# Mutational analysis of a minibinder against an Azospirillum hemerythrin-like protein

The starting design was a 93-residue minibinder that laid a four-stranded sheet across the helices of its target, a hemerythrin-like domain-containing protein from Azospirillum. Structures and binding outcomes alike were computed from models, and none was measured.

Target sequence: MPRDCDLRLTNLDLIDDDHEQLLHTLQDLAYGDVMARAGMDRLIAQVVEHFDHEMPHLERIGGDLKTRHLGAHALFLDRLTAIRDRCEYEPARARAELAEVTARFISHTNTDDLEIAEALKALAPVEARPAVTLDDILL

Starting binder sequence: SEEVEVRVYMYPKRLREDSLRMVFVFLEERRLEDGRVEVTYLAMIFLVSRGRVEKRTVKETTTDPEEVERVRREYKRRVREIVREIEEEEARQ

Co-folded model of the target and the binder:
């Protein structure tokens, strides 16, 4: 299936398919019709399922990459649920926040998820980076 | 906080064809400038069922040395207890 030039391929078919579907859903909500809680719940469900698909790969890799990735996943979901909770009474703010999340999703896919693919193909060293702290998580 | 160690766990489980539960657990240890250790336990639970998403969060933070050791020792058991309660609630619905 052809890929959009904004998303780099991991060459893990399920992950690449997830990314394409998620980008489409994010763009439809951020730039489309009225934002509704049901639409946000469908997006969040797709994201949860996608993270479940990544977990076997993260388990094989382990270490700092797994920890950073799981932290990023939790932050992503925390932000999406906050947007969902606001979307019906602050729709302009929620739409702006979702557009920002869409940009971060593209960046995450093109950097962090490629690290997964590279780690699986080769035992390339993963450079240590600061871990996500609980201060970064919106509660 | 100057030095921080974070452990993160994710526990997915398919409950039914249309129901998935996902739990993130963070155990964060911060060494403070005065030498104390601050431990935070955070569980974020997402229940996806029939196109709806429910989120629950449990958070505890402590610098009391006896409580720090208790959290280090017991957080896995606490995760299992929260998970069991959620699964029992889901089964009743």
């Amino acid at each position: 299936m052809p890929r959009d030039c904004d998303l780099r391929l991991t060459n893990l078919d399920l992950i690449d398919d997830d990314h394409e579907q998620l980008l489409h859903t994010l763009q439809d909500l951020a730039y489309g019709d009225v934002m509704a809680r049901a639409g946000m719940d469908r997006l969040i469900a797709q994201v949860v399922e996608h993270f479940d698909h990544e977990m076997p790969h993260l388990e094989r890799i382990g270490g700092d990459l797994k920890t950073r990735h799981l932290g990023a996943h939790a932050l992503f979901l925390d932000r999406l649920t906050a947007i969902r909770d606001r979307c019906e009474y602050e729709p302009a703010r929620a739409r702006a926040e979702l557009a920002e999340v869409t940009a971060r999703f593209i960046s995450h896919t093109n950097t962090d998820d490629l690290e997964i693919a590279e780690a699986l193909k080769a035992l390339a060293p993963v450079e240590a980076r600061p871990a996500v702290t609980l201060d970064d998580i919106l509660l | 906080s100057e030095e921080v160690e974070v452990r993160v766990y994710m526990y997915p489980k398919r409950l039914r064809e249309d129901s998935l539960r996902m739990v993130f657990v963070f155990l964060e240890e911060r060494r403070l400038e005065d030498g104390r250790v601050e431990v935070t336990y955070l569980a974020m639970i997402f229940l996806v069922s029939r196109g709806r998403v429910e989120k629950r969060t449990v958070k505890e933070t402590t610098t009391d040395p006896e409580e720090v050791e208790r959290v280090r020792r017991e957080y896995k058991r606490r995760v299992r207890e929260i998970v069991r309660e959620i699964e029992e609630e889901e089964a009743r619905q």

Binder residues Leu20, Met22, Phe24 and Phe46 formed a hydrophobic patch over target Val48, Phe51, Ala74 and Leu77. Salt bridges linked binder Arg14 to target Glu49 and binder Lys55 to target Asp78, while the target's C-terminal stretch, including Leu134, lay against the second and third strands. Each round made one binder mutation in the working design, the best sequence up to that point.

## Round 1: Val53His

Val53, on the binder's fourth strand, packed against target Asp41 and Ile44 and made a backbone hydrogen bond to Arg84. When histidine was put in its place, predicted affinity fell sharply. The pose shifted, and His53 lay against target Thr81 and Arg84, hydrogen bonding to the latter, while binder Met22 lost target Phe51 and Asp52. The larger, polar ring probably could not occupy the valine's niche.

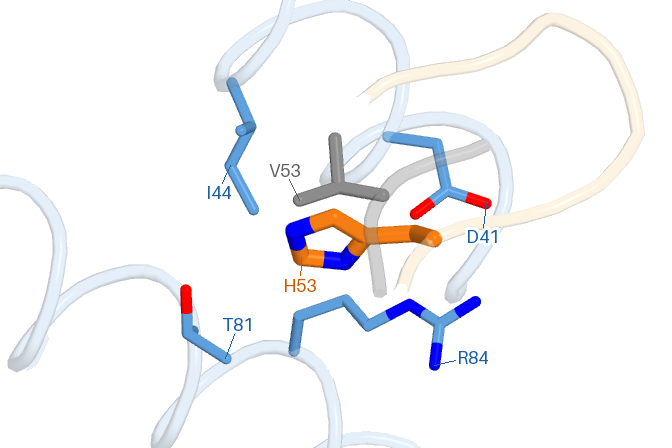
Val53His with target Asp41, Ile44, Thr81 and Arg84, the old side chain in gray, the new in orange and target residues in blue. These views use one predicted model apiece and draw its polar contacts as dashes; the discussion ignores those that don't recur across predictions.

## Round 2: Phe26Tyr

Phe26, on the second strand, touched target Gly71, Ala74, Leu134 and Ile137. With tyrosine there, the modelled interaction was essentially unaffected, and the mutation was not kept. Tyr26 had no steady contact in the shifted pose, and binder Met10 replaced Met22 against target Phe51. The rearrangement may have offset the lost packing.

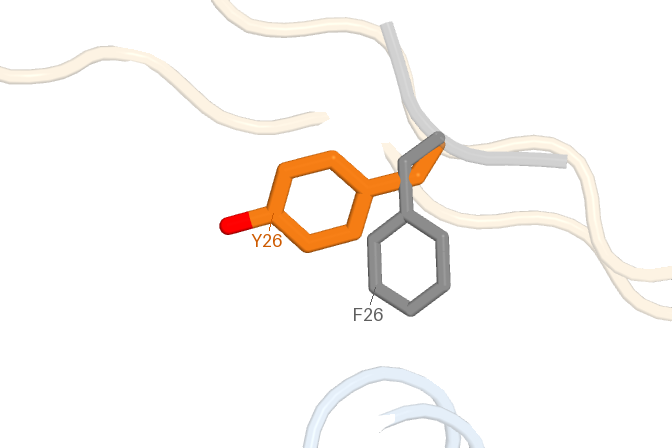
Phe26Tyr, with the old binder laid onto the new pose and no target residue close enough to draw.

## Round 3: Gly51Arg

Binder Gly51 sat in a loop, grazing target Asp41 and Arg42. After its replacement by arginine, predicted affinity was lower. Arg51 found no lasting partner, despite the nearby aspartate, and the pose moved. Glycine allows backbone angles that other residues disfavor, which this loop may have needed.

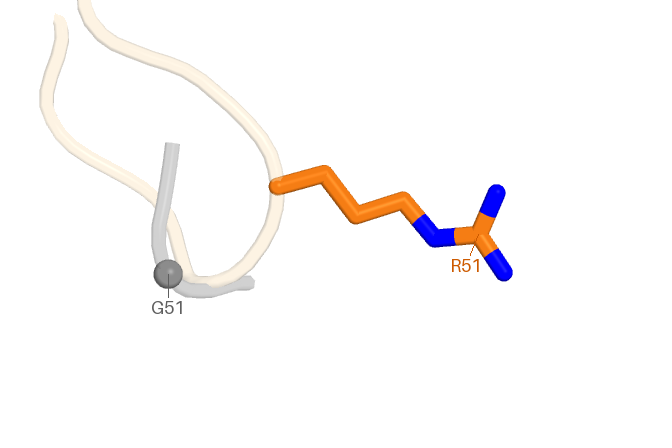
Gly51Arg, with the old binder laid onto the new pose and no target residue within drawing range.

## Round 4: Glu28Met

Glu28, on the second strand, packed on target Leu134 and hydrogen bonded to its backbone. Set against the working design, the methionine variant was inferior in computed binding. Met28 held no steady contact. Lacking a carboxylate, it presumably could not tether that stretch of target backbone.

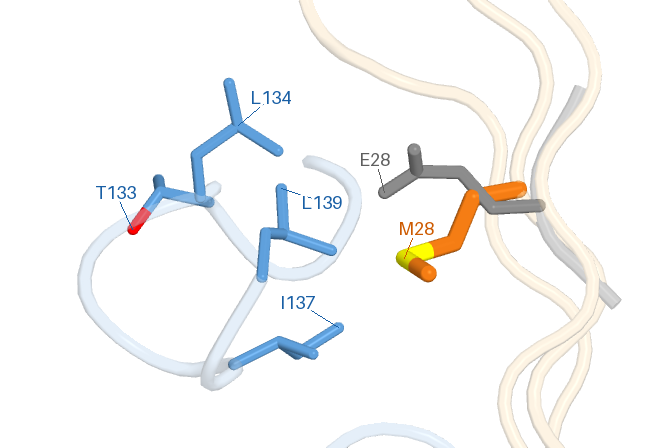
Glu28Met with target Thr133, Leu134, Ile137 and Leu139.

## Round 5: Phe24Ile

Phe24, also on the second strand, covered target His73, Ala74 and Leu77. Isoleucine was evaluated here and neither helped nor hurt predicted binding, so phenylalanine stayed. Ile24 reached only Ala74, but in the shifted pose binder Met10 met target His73, and binder Tyr11 met target Val132 and Thr133. These gains may have compensated for the smaller side chain.

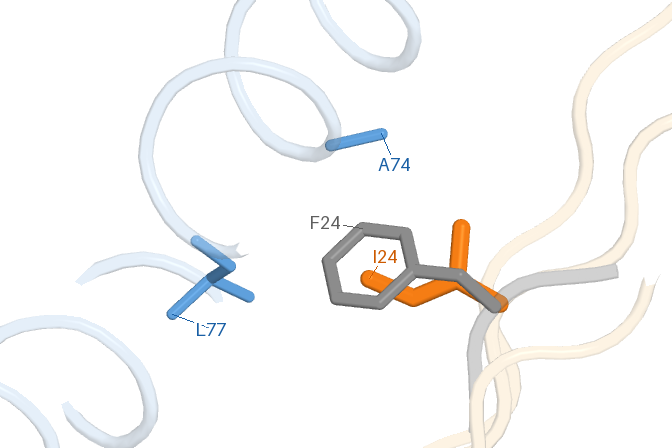
Phe24Ile with target Ala74 and Leu77.

## Round 6: Tyr11Leu

Tyr11, on the first strand, had no steady contact with the target. When leucine was introduced, predicted affinity rose, and the variant became the working design. Leu11 packed on target Val132, Thr133, Leu134 and Ile137, and binder Tyr9 also gained Ile137. A compact aliphatic side chain seemed to seat this largely hydrophobic stretch better than a long ring with a polar tip.

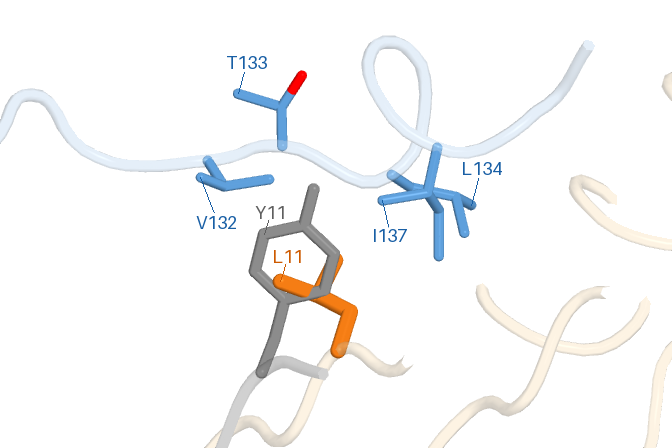
Tyr11Leu with target Val132, Thr133, Leu134 and Ile137.

## Round 7: Pro12Ser

The neighboring Pro12 rested on target Asp52 and Met55. In the serine variant, the interaction was predicted to be more favorable, and the mutation joined Leu11 in the working design. Ser12 hydrogen bonded to Asp52, although some packing was lost elsewhere, including that of binder Leu11 on target Ile137. A small hydroxyl probably suited the carboxylate better, and removing proline may also have eased the strand's geometry.

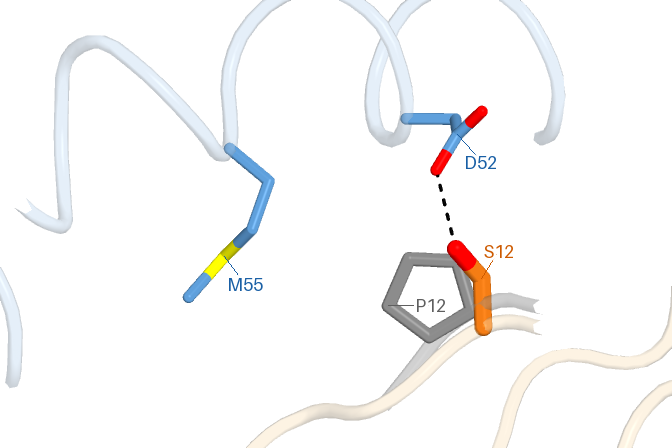
Pro12Ser with target Asp52 and Met55.

## Round 8: Met44Phe

Met44, on the third strand, by now packed only on target Asp78. After the change to phenylalanine, computed affinity was about the same, and methionine was retained. Phe44 touched the same aspartate, so the ring apparently added nothing useful.

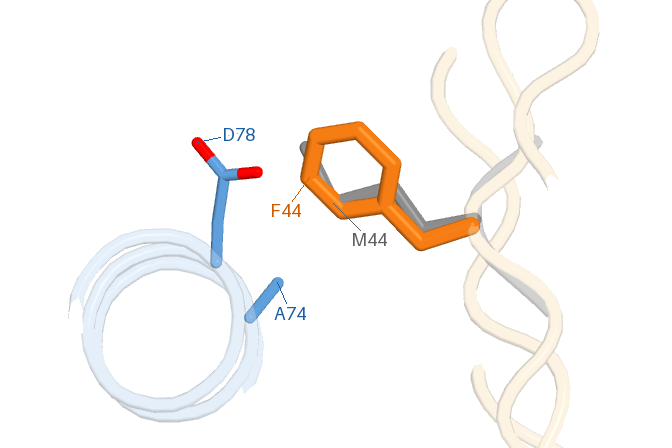
Met44Phe with target Ala74 and Asp78.

## Round 9: Lys76Gly

Lys76, in the binder's helix, packed on target Leu138 and hydrogen bonded to its backbone. Compared with the working design, the glycine variant was far inferior in predicted binding. Gly76 made no steady contact, binder Tyr9 lost target Ile137 and Leu139, and binder Leu11 lost target Val132. The lysine had probably pinned the target's tail in place, although glycine may also have weakened the helix.

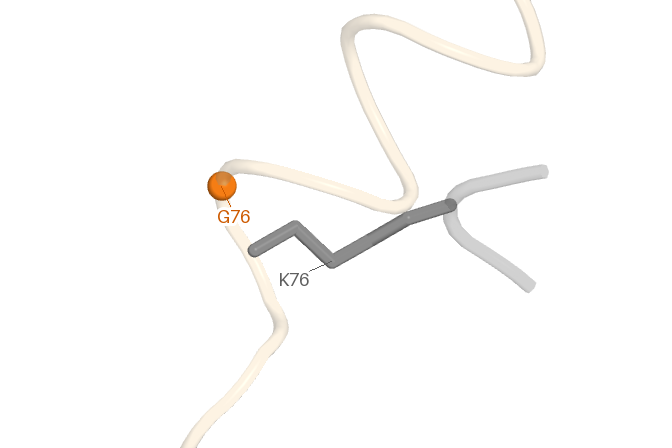
Lys76Gly, with the old binder laid onto the new pose and no target residue near enough to show.

## Round 10: Val53Phe

In the working design, Val53 packed on target Asp41, Ile44 and Ala45, with its backbone bonded to Arg84. Phenylalanine was tested and hurt modelled binding. Phe53 kept Ile44 and the backbone bond but traded Asp41 and Ala45 for Thr81 and Arg84, while binder Phe46 lost Thr81. Since histidine had settled similarly, bulk seemed a likelier problem here than polarity alone.

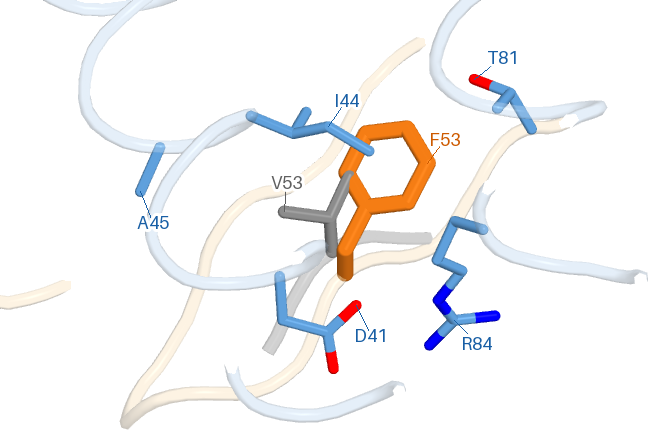
Val53Phe with target Asp41, Ile44, Ala45, Thr81 and Arg84.

## Round 11: Val25Leu

Val25, on the second strand, touched target Ile137. When leucine was substituted, predicted affinity fell. Leu25 had no steady contact, and binder Tyr9 and Leu11 lost packing on the target's tail. Gains elsewhere, including a salt bridge from binder Arg14 to target Asp52, did not make up the difference. The longer side chain may have crowded the tail out of position.

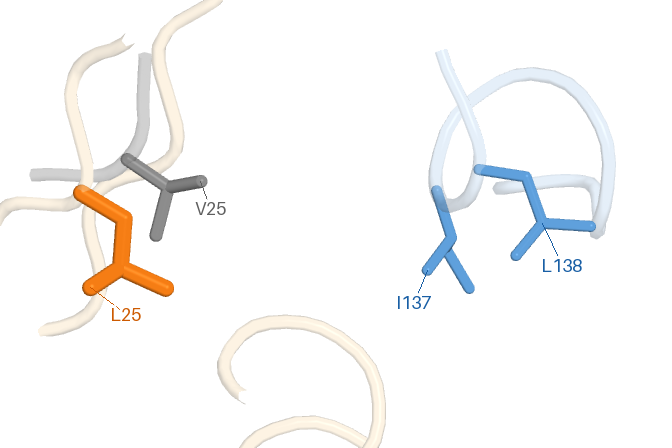
Val25Leu with target Ile137 and Leu138.

## Round 12: Ser12Asn

Binder Ser12 was hydrogen bonded to target Asp52. With asparagine there, the modelled interaction was disfavored. Asn12 kept the bond and also packed on Asp52, but binder Leu20 and Met22 lost that residue, and Met22 lost target Phe51 too. The bond alone was evidently insufficient, and serine's small size probably let its neighbors sit close to the target.

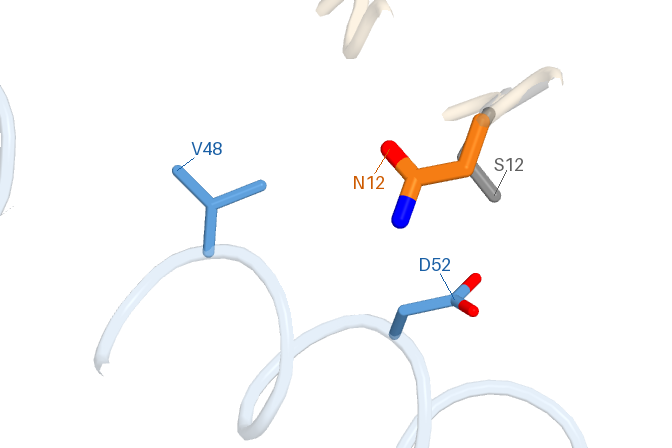
Ser12Asn with target Val48 and Asp52.

## Round 13: Arg72Gly

Arg72, in the binder's helix, packed on the target's terminal Leu139 and hydrogen bonded to its backbone. After mutation to glycine, predicted affinity was much the same, and the change was set aside. Those interactions vanished, but unlike with Lys76Gly, the other contacts survived. Holding the very end of the chain appeared to be dispensable.

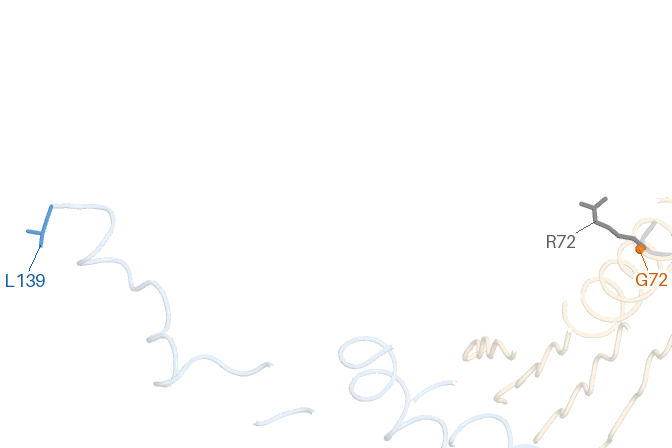
Arg72Gly with target Leu139.

## Round 14: Arg52Met

Arg52, on the binder's fourth strand, only brushed target Asp41. The methionine variant was indistinguishable from the working design in computed binding and was not adopted. Met52 made the same glancing contact, suggesting that the positive charge had contributed little.

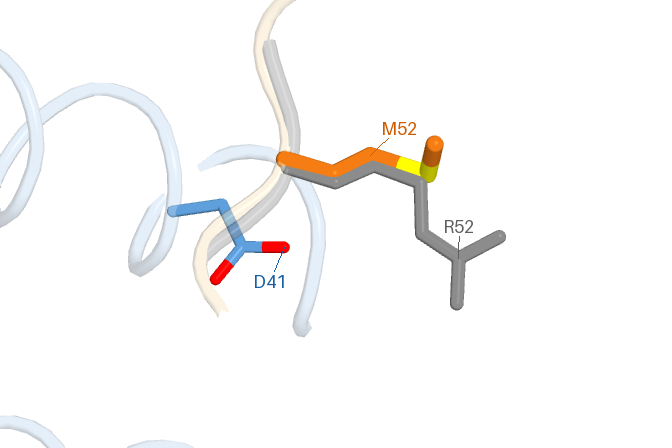
Arg52Met with target Asp41.

## Round 15: Arg7Ala

Arg7, on the first strand, made marginal contact with target Leu139. Alanine was evaluated and had no clear effect on predicted binding, leaving the working design unchanged. Ala7 had no steady contact, but there had probably been little to lose.

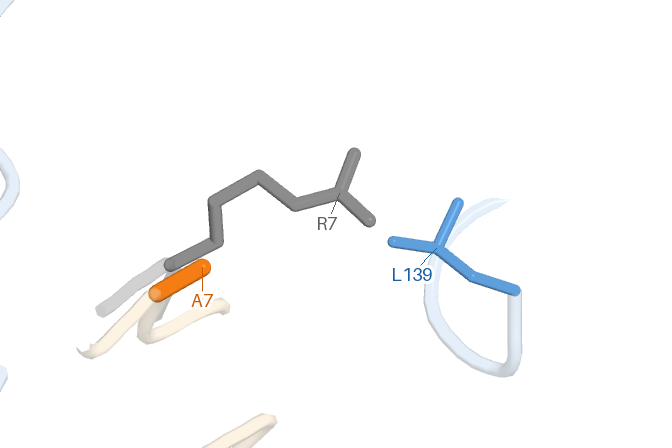
Arg7Ala with target Leu139.

## Round 16: Leu20Ala

Leu20, on the second strand, packed against target Val48 and Asp52. When it was shortened to alanine, predicted affinity dropped steeply. Ala20 reached neither residue, and no other contacts changed. The penalty most likely came from the lost packing itself, since a methyl group could not cover Val48.

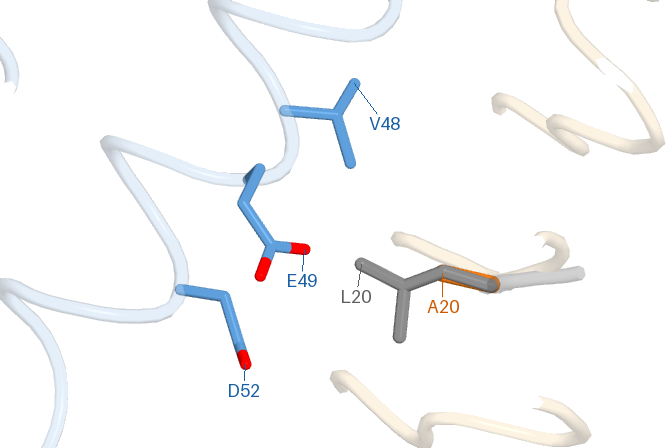
Leu20Ala with target Val48, Glu49 and Asp52.

## Round 17: Lys55Ser

Lys55, on the fourth strand, formed a salt bridge with target Asp78 and packed on Thr81. With serine there, the computed interaction was essentially unaffected, so lysine remained. Ser55 hydrogen bonded to target Arg84, and binder Arg14 gained a salt bridge to target Asp52, while some packing on the tail was lost. These exchanges may have roughly cancelled.

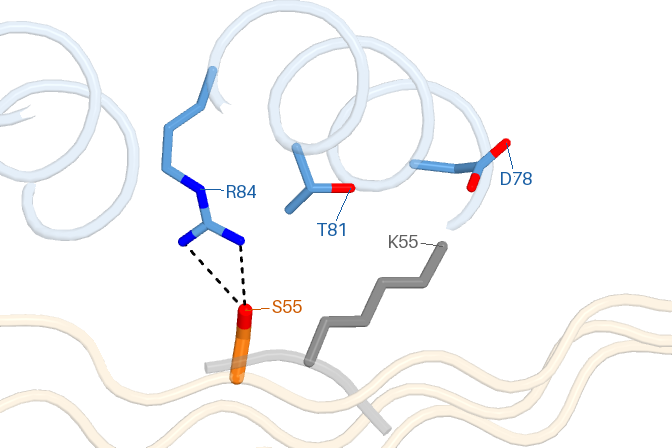
Lys55Ser with target Asp78, Thr81 and Arg84.

## The final design

The best design overall carried Tyr11Leu and Pro12Ser. It was predicted to bind far better than the starting design, and its interface was modelled with confidence.

Final binder sequence: SEEVEVRVYMLSKRLREDSLRMVFVFLEERRLEDGRVEVTYLAMIFLVSRGRVEKRTVKETTTDPEEVERVRREYKRRVREIVREIEEEEARQ

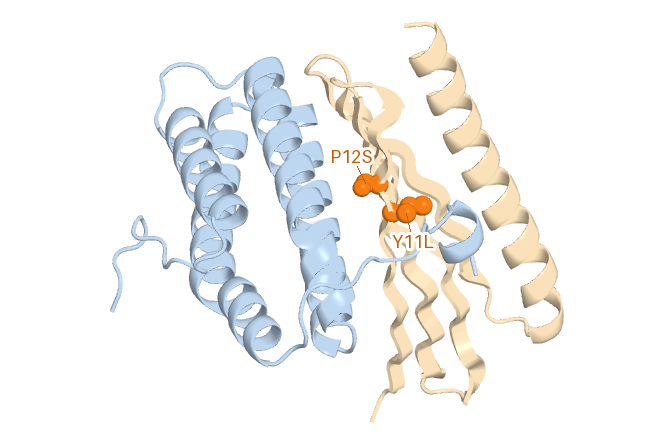
The final complex, with the target in pale blue, the binder in pale orange and the side chains that differ from the start as orange spheres.

## What the target wants from a binder

The predictions favored close packing on the target's helices together with a hold on its C-terminal tail. On the helical face, binder position 20 needed a substantial hydrophobic side chain, such as leucine, over target Val48, and position 53 did best with compact valine beside target Ile44. At position 12, small, polar serine was preferred opposite target Asp52.

Along the tail, the models favored leucine at binder position 11 against target Val132 to Leu134, valine at 25 against Ile137, and lysine at 76 to grip Leu138 and its backbone. Glutamate at 28 was preferable to methionine in the starting design, although it was not among the final contacts. Binder positions 7, 24, 26, 44, 52, 55 and 72 each tolerated the one substitution tried, without predicted gain.

The changes to avoid, on these predictions, were stripping the side chain from position 20 or 76, placing a ring at 53, enlarging Ser12 or Val25, and putting arginine in place of the loop glycine at 51.